Side-chain changes in a minibinder against an HK97 gp10 family phage protein

This site poses a problem of mixed chemistry. Its helices expose leucine, valine, isoleucine and methionine, which call for nonpolar partners, while charged side chains and a polar loop lie close by. The target is an HK97 gp10 family phage protein from Bacillales, possibly a single domain of it, and the binder is a 63-residue miniprotein with two helices. All structures and outcomes here are computed predictions, not laboratory measurements.

Target sequence: MSGMEMQGMEQLLARLQKLGGNVEKAENRALKAGGEVVAELARSKVNRSDKEQVHIADNIKVSGVKGVEAGDKHVDIGPGKETAWRAKFLEIGTSKMPAYPFMGPSSDEGQKPARTAMSAEIAKAVSKL

Starting binder sequence: MKKEEKYELVFLIMLRLEMNYLRRILRKKGKGLSEEEIERLAMEKAMERMKEWKEEMEKILKQ

Co-folded model of the target and the binder:
């Protein structure tokens, strides 16, 4: 990393501050786009041949943007409350059912395509400035 | 805005989002890390990940 100078970083951060709301909107759109990539991978990995598993897939959500006031914007991806307990048993298994993980692998496999989706949204937003 | 300025802005915004993500991971998995260590490790990893698609970003900005 050591190739980026502190002075250059400060100038770029000041530029971000001046753009304000346009940057905030771009970040929100990017996070939602990246989160949806991971969510769609998770929906595809949950077996859809069983009514309970289809219900879990239909309930996988991307949260609203969190951490705005803390300066730590992010989204969370996962099953909603209605199916969370069933999704947990599927993810880690039980004494009578082998594990069938879907959220862990989706998070791992989704990082690069999520970053691509995020950068596409950012580039689109910046092109309008 | 010039193409160079657009590239810098896209890079910075993506870097900031990468830093947010990596800090969150390091805080969860890196028990005992100071905030200074978290920041340093996050920046190192973020720069590695941003380097992987530098060429792709440059192609996007040439349009």
């Amino acid at each position: 990393m050591s190739g980026m100078e502190m002075q250059g970083m400060e100038q770029l951060l000041a530029r971000l501050q001046k753009l304000g709301g346009n940057v905030e909107k771009a970040e929100n759109r990017a996070l939602k786009a990246g989160g949806e990539v991971v969510a769609e991978l998770a929906r595809s990995k949950v077996n859809r041949s069983d009514k309970e598993q289809v219900h879990i897939a239909d309930n996988i959500k991307v949260s609203g943007v969190k951490g705005v006031e803390a300066g730590d914007k992010h989204v969370d991806i996962g099953p909603g409350k209605e199916t969370a307990w069933r999704a947990k048993f599927l993810e880690i298994g039980t004494s009578k059912m082998p594990a069938y993980p879907f959220m862990g692998p989706s998070s791992d496999e989704g990082q690069k395509p999520a970053r691509t989706a995020m950068s596409a949204e950012i580039a689109k937003a910046v092109s309008k400035l | 805005m010039k193409k160079e300025e657009k590239y810098e802005l896209v890079f910075l915004i993506m870097l900031r989002l990468e830093m947010n993500y990596l800090r969150r991971i390091l805080r969860k998995k890196g028990k005992g890390l100071s905030e200074e260590e978290i920041e340093r490790l996050a920046m190192e990893k973020a720069m590695e990940r941003m380097k992987e698609w530098k060429e792709e970003m440059e192609k996007i900005l040439k349009q």

Each variant is built on, and compared with, the best design so far, called the working design. Mutations always refer to the binder.

1. E44H/R49S is predicted to be neutral for binding. Both positions lie in helix 2, and residue 44 makes no lasting target contact in either form. R49 hydrogen-bonds to target Q111 but sits near the like charge of target R115, whereas S49 hydrogen-bonds to R115 through backbone. Relief of repulsion may offset the lost Q111 bond. The starting sequence remains the working design.

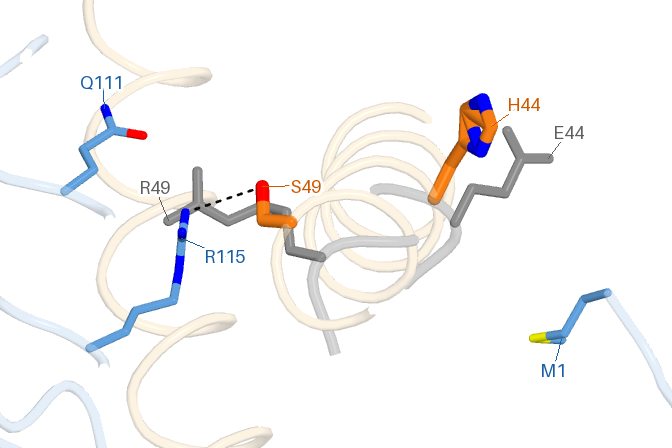
R49S and E44H with target M1, Q111 and R115, showing old side chains in gray, new ones in orange and target residues in blue. Only one of the repeated predictions is pictured each time, with dashes for its possible hydrogen bonds; the discussion ignores those that don't recur across predictions.

2. With M43R, the binder likely ranks alongside the working design in predicted affinity. Methionine and arginine at this helix 2 position both only graze target M9, so the added charge probably has little to act on. The mutation is not kept.

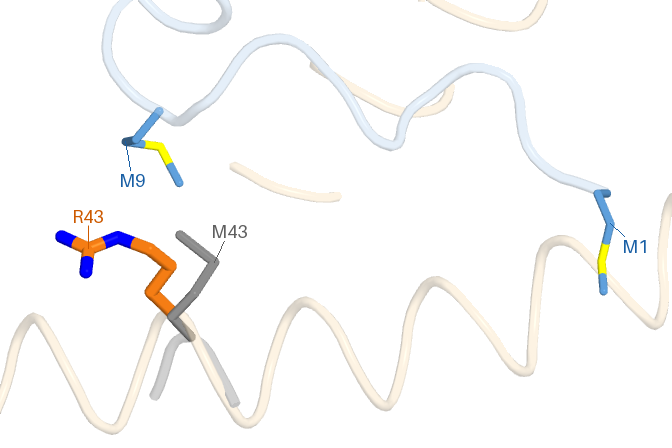
M43R with target M1 and M9.

3. Should the binder carry L15Y, its affinity is predicted to rise. In helix 1, L15 brushes target M9, and Y15 holds no persistent contact, so local contacts do not explain the gain. Elsewhere, binder E5 gains a salt bridge to target R15, and binder L17 shifts from target M118 to I122. The larger ring may alter how the helix sits. L15Y enters the working design.

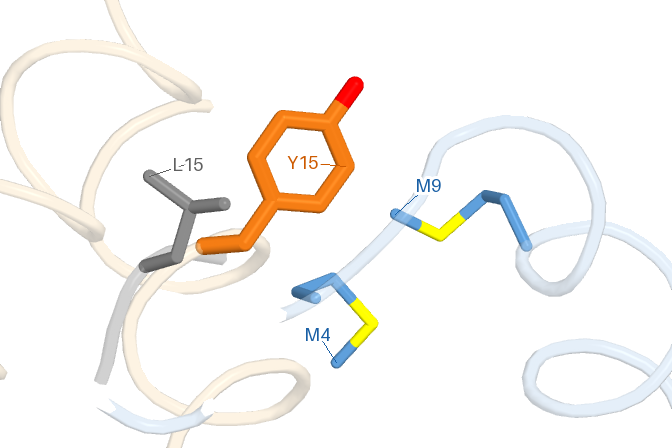
L15Y with target M4 and M9.

4. For M14L, computed affinity is similar to that of the working design. This helix 1 residue rests against target S119 as methionine and against target I122 as leucine. One nonpolar side chain appears to serve about as well as the other, and M14 stays.

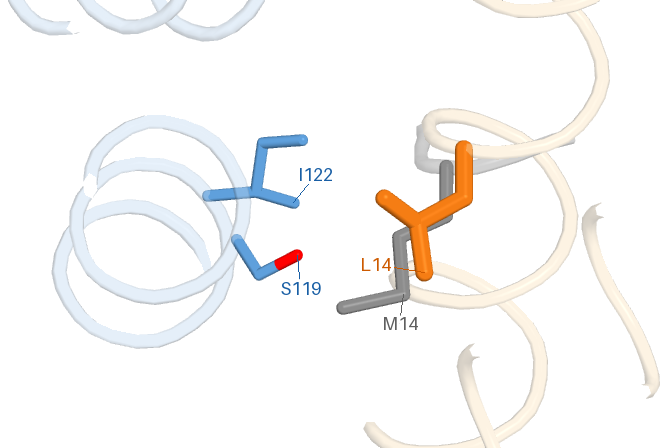
M14L with target S119 and I122.

5. The model indicates impaired binding for R27Y. From helix 1, R27 lies against target D72, forms a salt bridge with it and hydrogen-bonds to the backbone of target A70. Tyrosine keeps none of this. Binder R24 picks up a salt bridge to D72, evidently without making up the loss. A long cationic side chain seems well matched to this acidic stretch of the target, and R27 is retained.

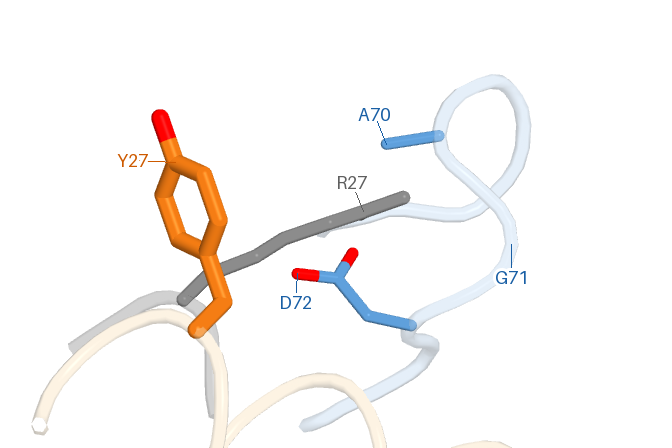
R27Y with target A70, G71 and D72.

6. Following R24Q, the modelled complex shows impaired binding. Both side chains, one helical turn from residue 27, lie against D72 and H74 of the target loop, but only arginine forms a salt bridge with target D76. The bridge between binder E18 and target R115 also disappears. These losses may contribute, although they do not establish that position 24 requires a charge. The mutation is discarded.

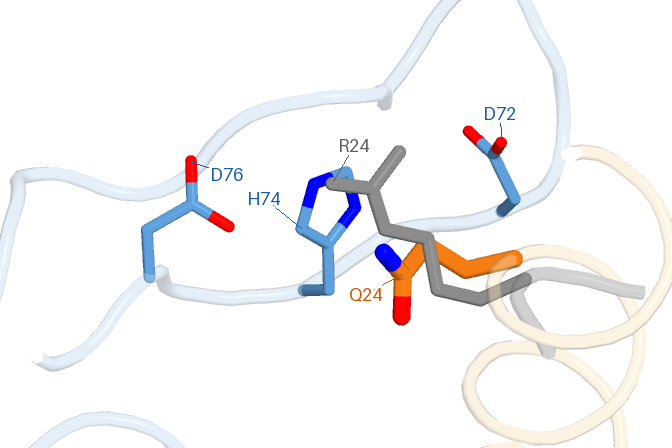
R24Q with target D72, H74 and D76.

7. W53N is predicted to be favorable for binding. Tryptophan in helix 2 leans on target T116, and asparagine keeps that contact while adding a hydrogen bond to it. A small amide plausibly suits this hydroxyl-bearing surface better than a bulky indole. Helix 1 also adjusts, with binder V10 reaching target A123, M14 reaching I122, and L17 returning from I122 to M118. The working design now carries L15Y/W53N.

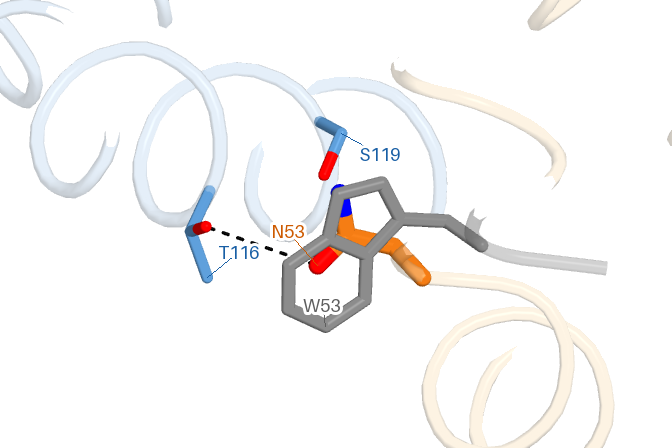
W53N with target T116 and S119.

8. With N20K, predicted binding ranks level with the working design. Lysine in helix 1 contacts target D72 and K73 just as asparagine does, and forms no salt bridge. Binder R23 and R27 lose their hydrogen bonds to the target backbone, while binder M14 gains contact with target R115 and M118. These shifts may cancel, and N20 stays.

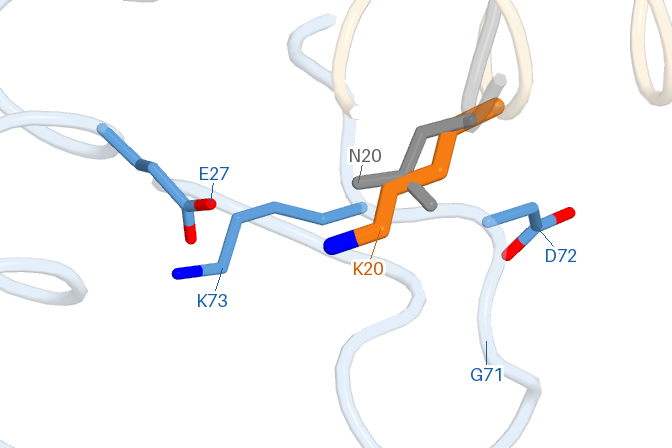
N20K with target E27, G71, D72 and K73.

9. If the binder carries M57F, its affinity is expected to hold steady. The ring in helix 2 settles against target S119 and A123, which methionine only skims. However, binder V10 loses target A123 and binder N53 loses its hydrogen bond to target T116. The added bulk seems to trade contacts without net benefit, and is not adopted.

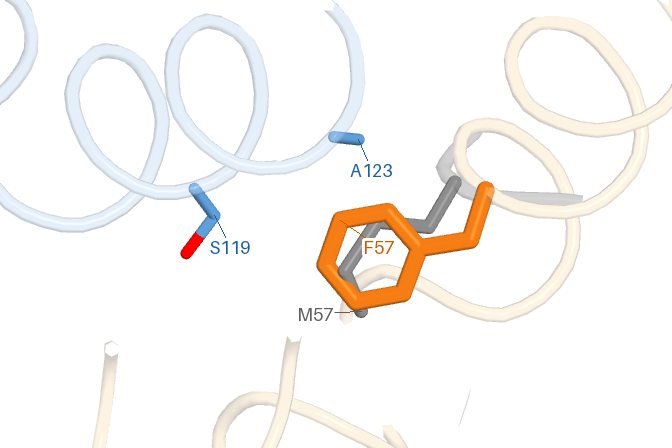
M57F with target S119 and A123.

10. For Y7F, predicted affinity is comparable to that of the working design. Neither ring at this helix 1 position engages the target consistently, so the hydroxyl appears dispensable. The bond from binder N53 to target T116 lapses again with no evident cost, suggesting that it alone does not explain the benefit of W53N. Y7 is retained.

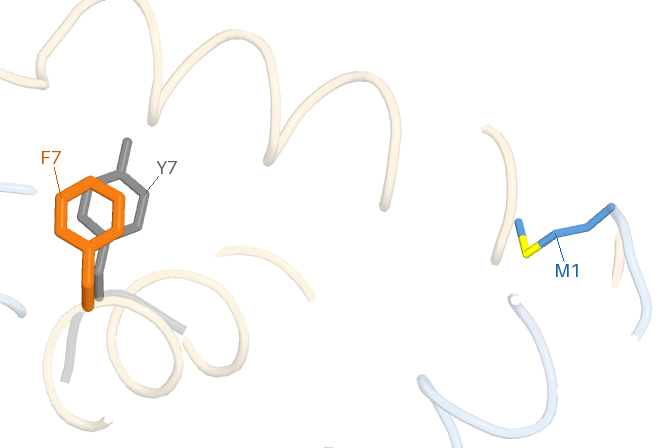
Y7F with target M1.

11. The model reports unaltered binding for L12K. Binder L12 in helix 1 nestles against target M9, L12 and L16, whereas lysine makes no sustained contact. Giving up such a hydrophobic fit would ordinarily be costly, so this leucine apparently contributes less than its contacts suggest. The working design is unchanged.

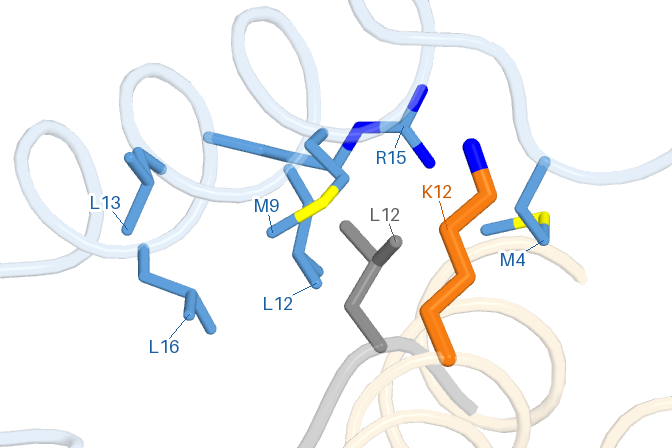
L12K with target M4, M9, L12, L13, R15 and L16.

12. Following F11Y/E52D, the complex shows no predicted change in binding. In helix 1, tyrosine makes fuller contact with target M9 than phenylalanine does. In helix 2, both acidic side chains stay at the fringe of target K112. Binder N53 also replaces M14 against target S119. These conservative mutations appear to adjust the interface only modestly, and neither is kept.

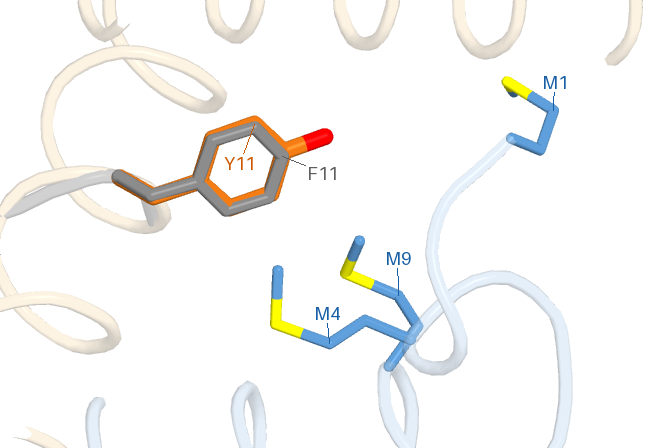
F11Y with target M1, M4 and M9.

13. L61I is computed to be neutral for binding. Near the end of helix 2, leucine covers target A123, V126 and S127, while the beta-branched isoleucine only grazes A123 and S127. The looser fit carries no clear penalty, perhaps because this position lies toward the edge of the interface. L61 stays.

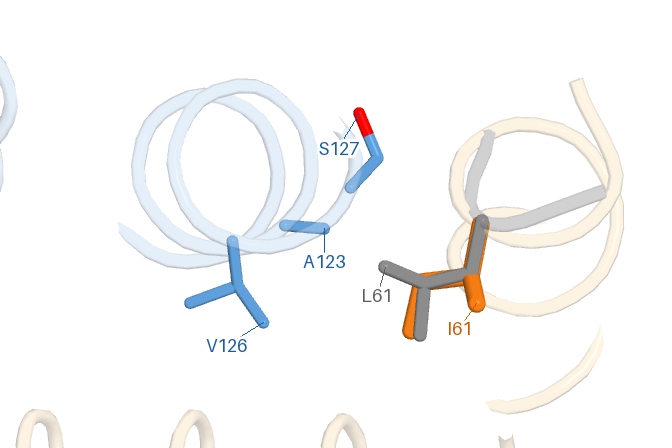
L61I with target A123, V126 and S127.

14. With N20H, the binder is expected to rank alongside the working design. Histidine extends the contact with target D72 and K73 to G71, and hydrogen-bonds to the backbone of these loop residues. Meanwhile, binder Y21 loses its bond to target Q111, and binder V10 and M14 lose target A123 and I122. Gains at the loop may be offset along the target helix, and the mutation is not carried forward.

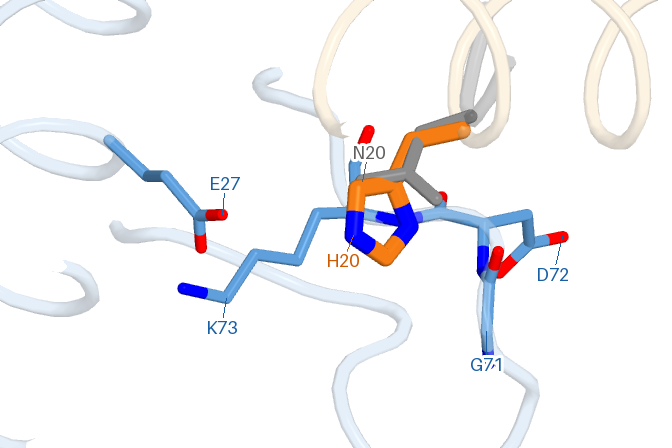
N20H with target E27, G71, D72 and K73.

15. Should the binder carry R23E, its modelled affinity stays about the same. Arginine in helix 1 donates a hydrogen bond to the backbone of target G71, which glutamate cannot reproduce. Binder R27 also loses its bond to target A70, while binder M14 gains target R115 and M118. Tolerance of a charge reversal suggests that R23 is not a key anchor, though it remains in the working design.

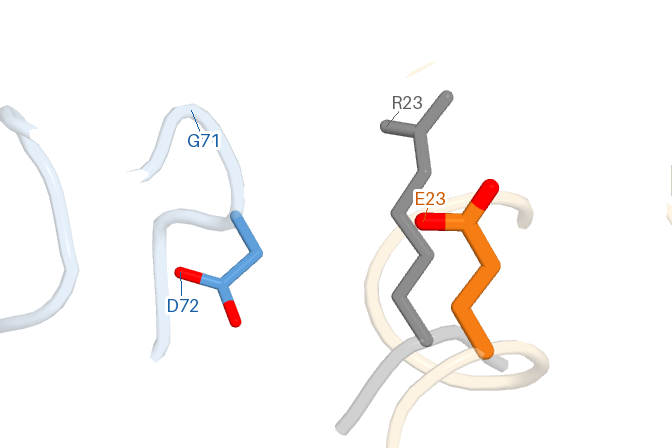
R23E with target G71 and D72.

16. For L9M, computed affinity matches that of the working design. The new methionine in helix 1 preserves the leucine's contacts with target L19 and V126 and also reaches target L16. This hydrophobic patch appears equally well served by either side chain, and binder L9 is retained.

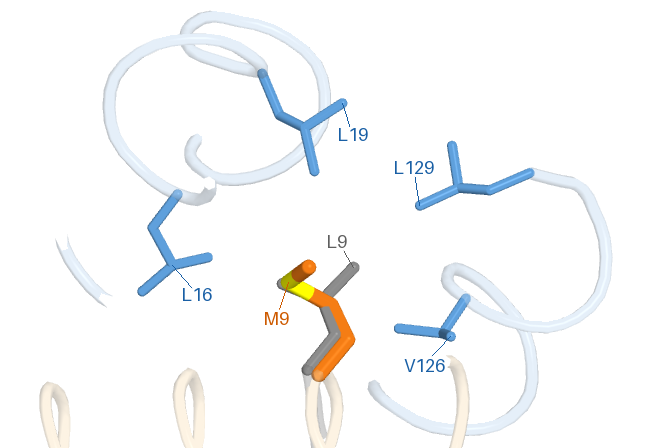
L9M with target L16, L19, V126 and L129.

17. The model gives essentially unaltered binding for I13L/R23K, both in helix 1. Leucine keeps the isoleucine's contacts with target V23 and I122 and adds target L16 and E27. Lysine loses the bond to target G71, and binder R27 loses its A70 bond and close contact with target D72. The effects may be small or opposed, and neither mutation is kept.

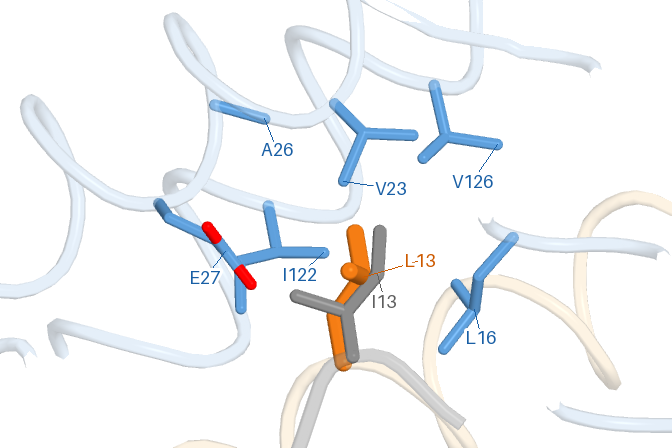
I13L with target L16, V23, A26, E27, I122 and V126.

18. Following L12G/R24H, the complex shows improved predicted binding. Binder L12 contacts target M9, L12 and L16, whereas glycine only approaches the latter two, and binder R16 gains contact with target L13. H24 lies against target D72 and H74 like the arginine, which in this working design has no salt bridge to lose. Removing bulk may let helix 1 settle differently, or the imidazole may suit the loop, but the contacts offer no clear explanation and neither mutation can be credited alone. Both are kept.

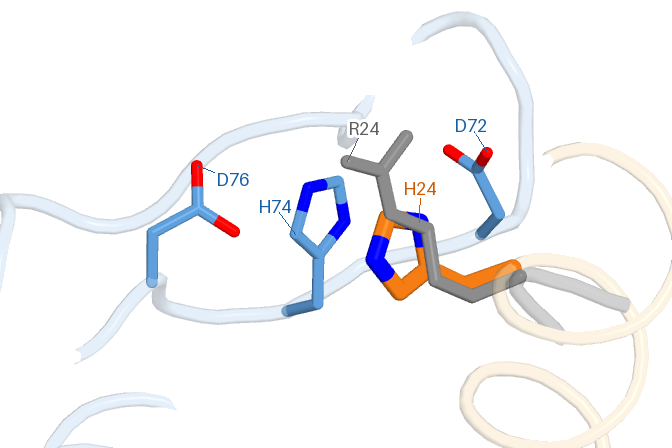
R24H with target D72, H74 and D76.

The best design overall carries L12G/L15Y/R24H/W53N. It is predicted to bind far better than the starting design, and its interface is modelled with confidence.

Final binder sequence: MKKEEKYELVFGIMYRLEMNYLRHILRKKGKGLSEEEIERLAMEKAMERMKENKEEMEKILKQ

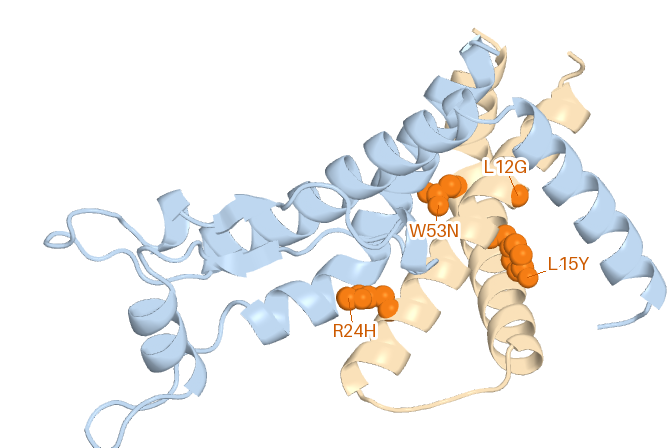
The final complex, with the target in pale blue, the binder in pale orange and side chains that differ from the start as orange spheres.

The predictions favor a nonpolar face on helix 1, with binder L9, V10, I13, M14 and L17 covering target L16, L19, V23, L31, M118, I122 and V126. Similar hydrophobic residues are tolerated at positions 9, 13 and 14. Tyrosine is preferred to leucine at 15, and in the final model it reaches target M9 and L13. Binder R16 and E18 complement target E27 and R115, although neither position is tested by mutation.

At the target loop, the predictions favor arginine at binder position 27. Its salt bridge to target D72 seems more important than its bond to A70, which several neutral variants lose. Position 24 accepts arginine, or histidine alongside G12, while positions 20 and 23 are permissive. On helix 2, the small polar N53 is favored against target T116 and S119, and M57, I60 and L61 supply nonpolar contact around target A123.

The substitutions to avoid, on these predictions, are tyrosine at 27, glutamine at 24 and a return to tryptophan at 53. Extra contacts alone, as with F57 or H20, bring no predicted gain, and position 12 does not appear to need a large hydrophobic side chain.